The target is a bacterial four-helix bundle protein, or possibly one domain of it: MKESLVYEKSFKFAMRIVNLYKYLCKQKNEYILSKQVLRSGTSIGANVKEALQSQSKKDFLSKINISLKEASEINYWLKLLVATNYIDNNISKDILNECNELNKILTSIVKTTKQNLNKVEN

The starting binder is a nanobody (VHH) of 118 residues: QVQLVESGGGLVQPGGSLRLSCAASGFLFILHEMTWVRQAPGKGPEWIAVIYLDGSTDRTDSTKGRFTISRDNAKNTLYLQMTSLKPEDTALYYCAKNNILTGEIDYRGPGTQVTVSS

Folding the sequences together gives this model.
Amino acid sequence: MKESLVYEKSFKFAMRIVNLYKYLCKQKNEYILSKQVLRSGTSIGANVKEALQSQSKKDFLSKINISLKEASEINYWLKLLVATNYIDNNISKDILNECNELNKILTSIVKTTKQNLNKVEN
Amino acid sequence: QVQLVESGGGLVQPGGSLRLSCAASGFLFILHEMTWVRQAPGKGPEWIAVIYLDGSTDRTDSTKGRFTISRDNAKNTLYLQMTSLKPEDTALYYCAKNNILTGEIDYRGPGTQVTVSS
């Protein structure tokens, strides 16, 4: 259930990131940082998708941890775009909050998965 | 600052058509789902239609498919195409910005009046 929710939310986030990429390219003529934003922002959902198809809890945990790393990276790129005046702080705030929600869900999934591994469950 | 400015309302005969426009500024329009809402005199607000990031839409059954929401991301403009207008469609029509996180409306414009009468 949480895994299905985070996939849905990460895909919607990815669509929003694609639109931000288009804006940066078309309205700001920014083509370098925007590619970093695109890669990191869409990789969250891509790694969630891979995790859902994993064969072991260890592999699942590995893929979710990659999604968390990508969520931290997109946070950096968005803040850099604000600091360099490519986007306004108010505009980026809502995207950062969406990313923070994904981070919280992913962190909860990691905690649950680690607890289950420590029980040597199956 | 978020601004939404509607236009295109007016007096129209039953059976007529209007296209409402909403000029958006102060936020990255392309990043938001957008909504049309109307409010008839003495009534509560009524949700009409929403347009999603992928261009897909949902609309209220109460208008029987006569109203179509669309957007032009290059112009930061939201549209509502209204056809086969009825006196019951008389209302203040306003566009609204959906919150990224909750999906709920968090800003709306002042609206444009649509009056359908003989």

The site is a helical surface with basic residues (K12, R16), acidic residues (D94, E98, E101) and a hydrophobic group (L20, Y23, I91). From the binder's CDR1 loop, L28 rests on target Y23 and I91, I30 and L31 make backbone hydrogen bonds with N19 and R16, and E33 pairs with K12. Binder L53 in CDR2 lies against R16, while I100 and L101 in CDR3 reach the acidic residues.

Numbering is sequential along each chain and follows no antibody scheme. All structures and binding effects described here are computed, and none has been measured.

## Step 1: H32→Y

The predicted effect of H32→Y in CDR1 is positive. Histidine only grazes target D94, whereas tyrosine forms a hydrogen bond with it, probably because the longer side chain brings a donor within reach of the carboxylate. This variant becomes the running best.

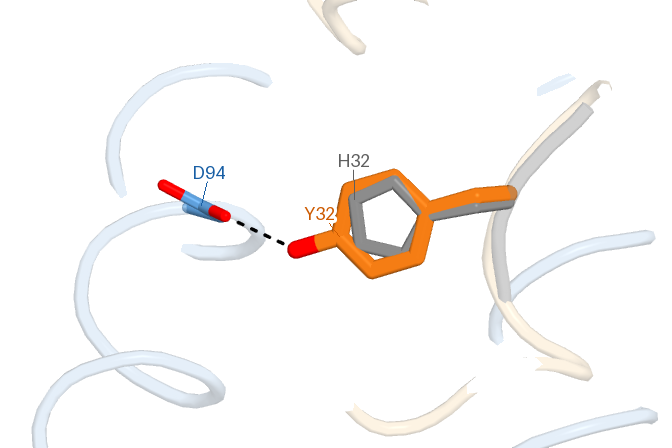
H32→Y beside target D94, with the old side chain in gray, the new one in orange and the target in blue. Dashes in these pictures mark polar contacts in a single prediction; the text follows the consensus of the predictions, so the two can differ.

## Step 2: E33→D + E104→S

With E33→D + E104→S, predicted affinity increases. The shorter aspartate keeps the salt bridge to target K12, and binder L53 now touches that lysine too. Position 104 in CDR3 makes no lasting target contact in either form. Both substitutions are carried forward, though their contributions cannot be separated.

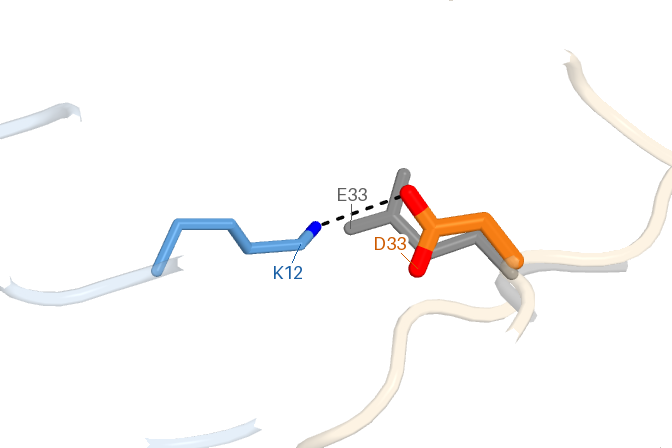
E33→D beside target K12.

## Step 3: N98→G + I100→A

The CDR3 pair N98→G + I100→A is computed to be strongly unfavorable. Isoleucine lies across target R16, D94 and E98, but alanine here holds none of them. The binder shifts, and its L53 and L101 lose contacts as well. Position 98 has no stable target contact before or after, so glycine may act by loosening the loop.

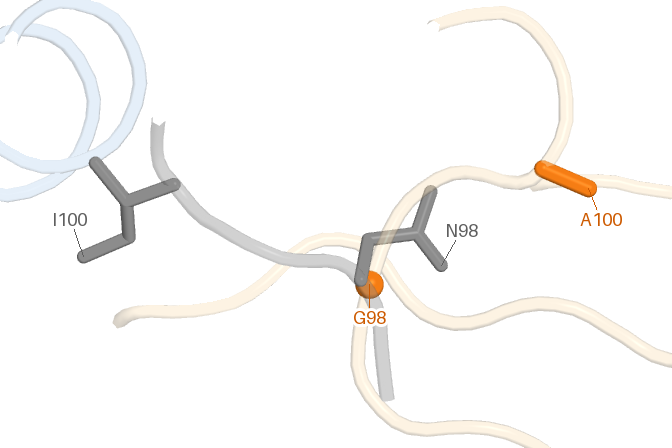
N98→G + I100→A, with the old binder superimposed on the new pose.

## Step 4: L28→N + I100→D

Predicted affinity decreases sharply with L28→N + I100→D. No reliable binding geometry emerges, so any explanation rests on the old contacts. Polar asparagine plausibly suits target Y23 and I91 less well than leucine does, and aspartate would bring negative charge near target D94 and E98.

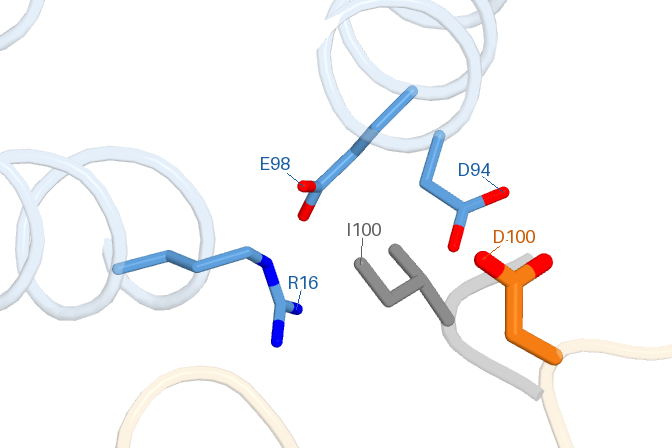
I100→D with target R16, D94 and E98, the variant overlaid on the earlier pose.

## Step 5: I100→A

On its own, I100→A leaves predicted affinity essentially unchanged. Alanine gives up target D94 and E98 but stays against R16 and gains a backbone hydrogen bond to it, which may also offset some packing lost by binder Y32 and L101. The loss in step 3 therefore points to N98→G, alone or in combination. The running best retains I100.

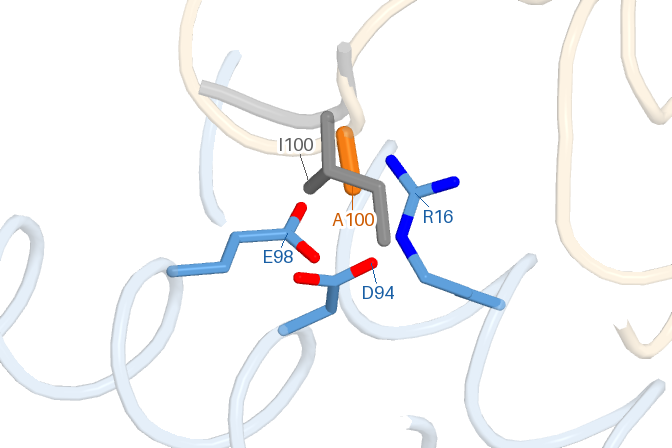
I100→A among target R16, D94 and E98.

## Step 6: Y32→H + L53→M

Y32→H + L53→M has a strongly negative predicted effect. Histidine loses the hydrogen bond and packing that tyrosine offers target D94, while methionine keeps leucine's partners, K12 and R16. Elsewhere, binder D54 meets target M15 and binder L101 leaves target E101. Losing the hold on these acidic residues is a plausible cause, but neither substitution is isolated.

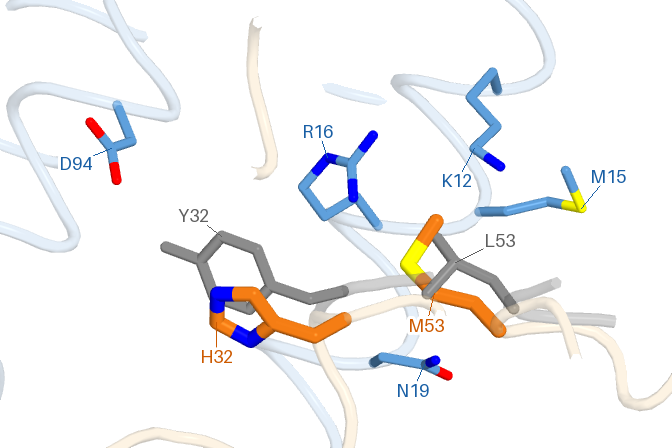
Y32→H + L53→M with target K12, M15, R16, N19 and D94.

## Step 7: D33→Y + L101→D

D33→Y + L101→D is computed to be highly unfavorable, and the binder cannot be placed with confidence. Tyrosine lacks the charge needed for the salt bridge to target K12. Aspartate would put a carboxylate where leucine lies against target N97, E98 and E101, probably causing repulsion.

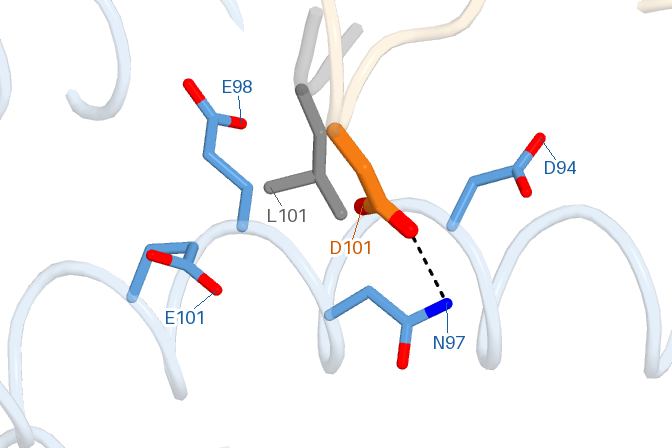
L101→D near target D94, N97, E98 and E101.

## Step 8: Y32→E + L53→S

For Y32→E + L53→S, predicted affinity decreases greatly. The modelled complex is too uncertain to supply new contacts. Glutamate would confront target D94 with a like charge in place of a hydrogen bond donor, and serine is probably too small to cover the aliphatic stems of target K12 and R16.

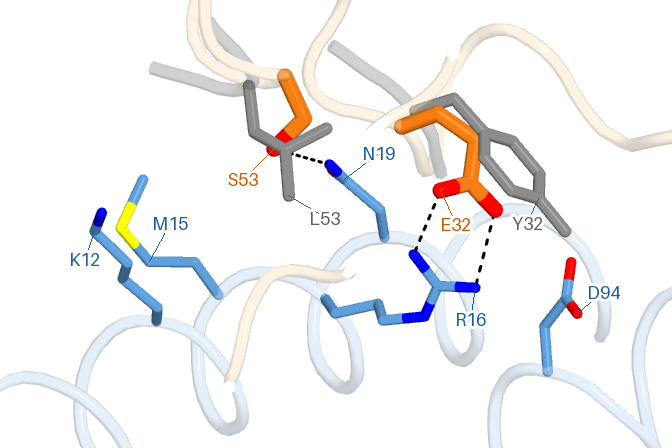
Y32→E + L53→S with target K12, M15, R16, N19 and D94.

## Step 9: D33→E + I100→R

The predicted effect of D33→E + I100→R is strongly negative, with no dependable pose. Glutamate at position 33 pairs with target K12 in the starting design, which makes arginine the likelier cause. Although it could pair with target D94 or E98, it would also bring bulk and positive charge next to R16.

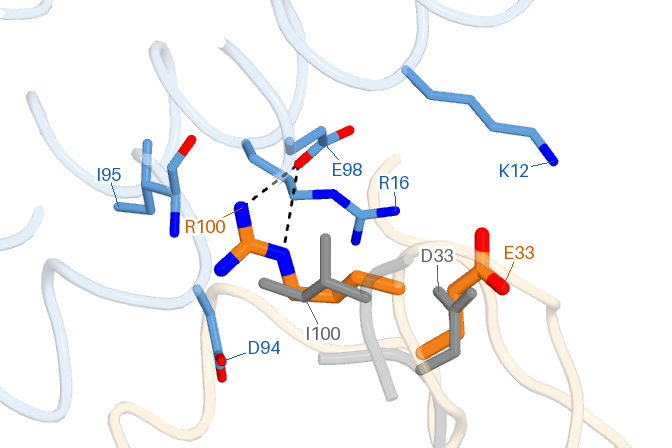
D33→E + I100→R with target K12, R16, D94, I95 and E98.

## Step 10: N99→S + I100→A

N99→S + I100→A is computed to be favorable. Alanine touches only target R16, binder L101 loses target N97 and E98, and position 99 has no persistent target contact either way, so the contacts do not explain the gain. Since I100→A alone is neutral, serine seems to help, perhaps through the shape of CDR3. Both substitutions enter the running best.

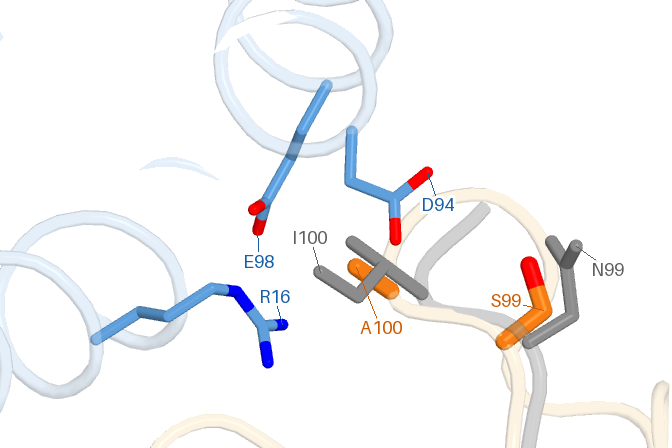
N99→S + I100→A near target R16, D94 and E98.

## Step 11: F29→I + Y32→H

Predicted affinity increases with F29→I + Y32→H. Histidine rests against target D94 without tyrosine's hydrogen bond, and neither residue at position 29 steadily engages the target. Elsewhere, binder K97 gains a salt bridge to D94, and binder L53 a backbone hydrogen bond with target N19.

Histidine fares worse than tyrosine in step 1, so its value apparently depends on its surroundings. The altered loops may now let K97 take over as the polar partner of D94. Both substitutions are kept.

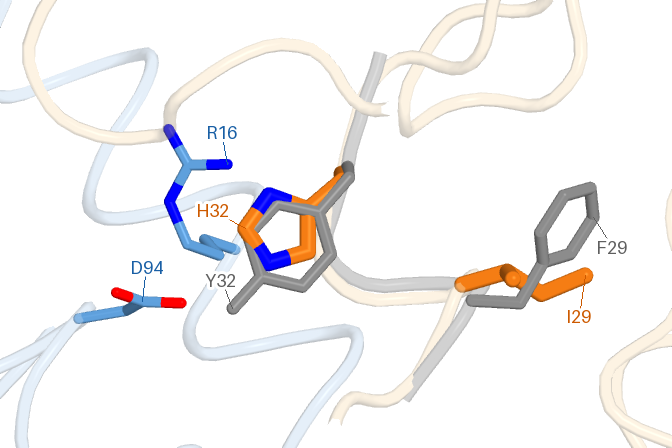
F29→I + Y32→H beside target R16 and D94.

## Step 12: L31→Y + H32→Y

Together, L31→Y + H32→Y have a large negative predicted effect. Binder Y32 regains its hydrogen bond to target D94. Y31 keeps target R16 but trades N19 and L20 for I95 and a hydrogen bond to E98. Meanwhile, binder D33 and L53 lose target K12, and binder D54 loses M15. The added bulk in CDR1 may lever the binder away from that part of the site.

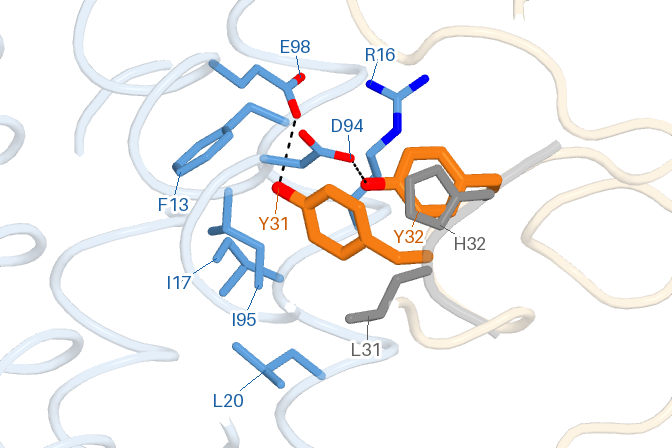
L31→Y + H32→Y among target residues including R16, L20, D94, I95 and E98.

## Step 13: A100→D

A100→D is computed to be unfavorable. Aspartate forms a salt bridge with target R16, but lacks the backbone hydrogen bond that alanine makes there in the running best. It also sits close to the like charges of target D94 and E98, and binder K97 loses its bridge to D94. These costs appear to outweigh the new ion pair.

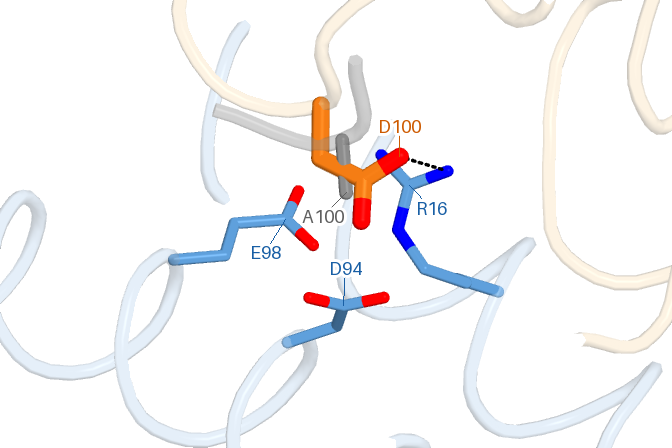
A100→D among target R16, D94 and E98.

## Step 14: L31→Y

With L31→Y alone, predicted affinity decreases steeply. Tyrosine again leaves target N19 and L20 for I95 and E98, and the same contacts with K12 and M15 disappear. This substitution is thus enough to produce a loss like that in step 12. Leucine seems to fit a space that cannot take the larger ring without disturbing other contacts.

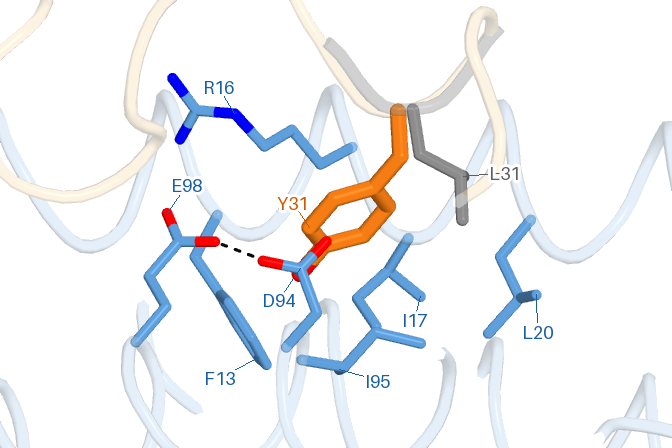
L31→Y among target residues including R16, L20, I95 and E98.

## Step 15: A100→K

The predicted effect of A100→K is strongly negative. Lysine reaches target D94 and E98 and forms a salt bridge with D94, but it loses the backbone hydrogen bond to R16 and places a positive charge near that arginine. Read with step 13, this suggests that either charge at position 100 meets a repelling neighbor.

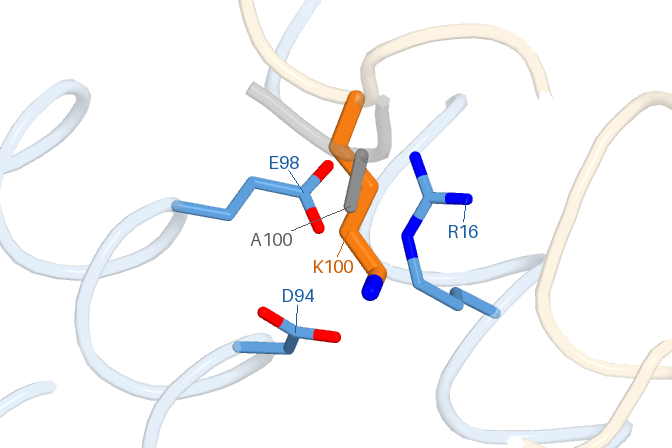
A100→K among target R16, D94 and E98.

## Step 16: L53→K + L101→F

L53→K + L101→F is computed to be very unfavorable, and the binder's placement is uncertain. Binder L53 covers target K12, M15 and R16, where lysine would probably be repelled by the basic side chains. Phenylalanine may also fit poorly against target E101, but its share of the loss is unknown.

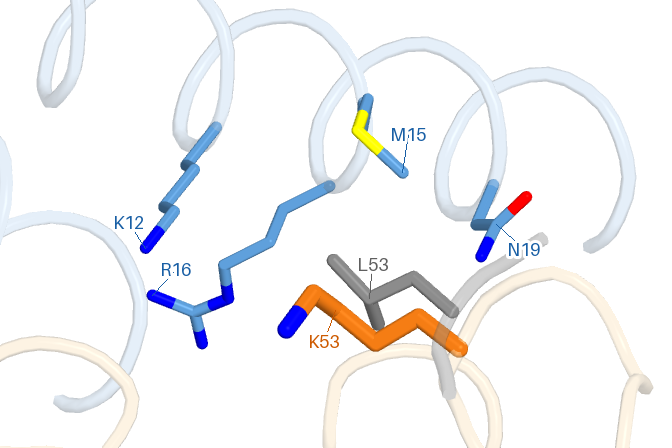
L53→K with target K12, M15, R16 and N19.

## The resulting design

The best design overall comes from step 11, and its predicted affinity is far above that of the start. It carries F29→I + E33→D + N99→S + I100→A + E104→S, with position 32 back at histidine.

Its sequence is: QVQLVESGGGLVQPGGSLRLSCAASGFLIILHDMTWVRQAPGKGPEWIAVIYLDGSTDRTDSTKGRFTISRDNAKNTLYLQMTSLKPEDTALYYCAKNSALTGSIDYRGPGTQVTVSS

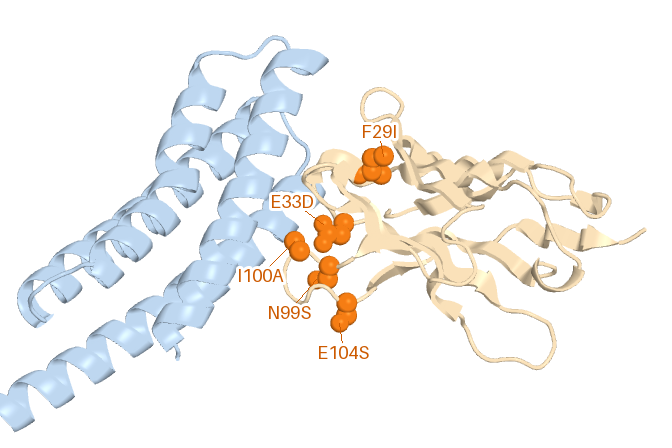
The final complex, with the target in pale blue, the binder in pale orange and the side chains that differ from the start as orange spheres.

The predictions favor a binder that lays medium-sized aliphatic side chains along the helices: L28 on target Y23 and I91, L31 on R16, N19 and L20, L53 on K12, M15 and R16, and L101 on E101. Backbone hydrogen bonds tie binder positions 30 and 53 to target N19, and positions 31 and 100 to R16.

Around this core, they favor an acid at binder position 33 for target K12 and a polar partner for target D94, either Y32 or K97 accompanied by H32. Position 100 lies between opposite charges and does best uncharged, with alanine preferred when serine precedes it.

The clearest things to avoid are tyrosine at position 31 and a charge at position 100, each computed to be unfavorable on its own. Paired substitutions argue less directly against glycine at 98, an acid at 32, loss of the acid at 33, and replacement of the leucines at 28, 53 and 101.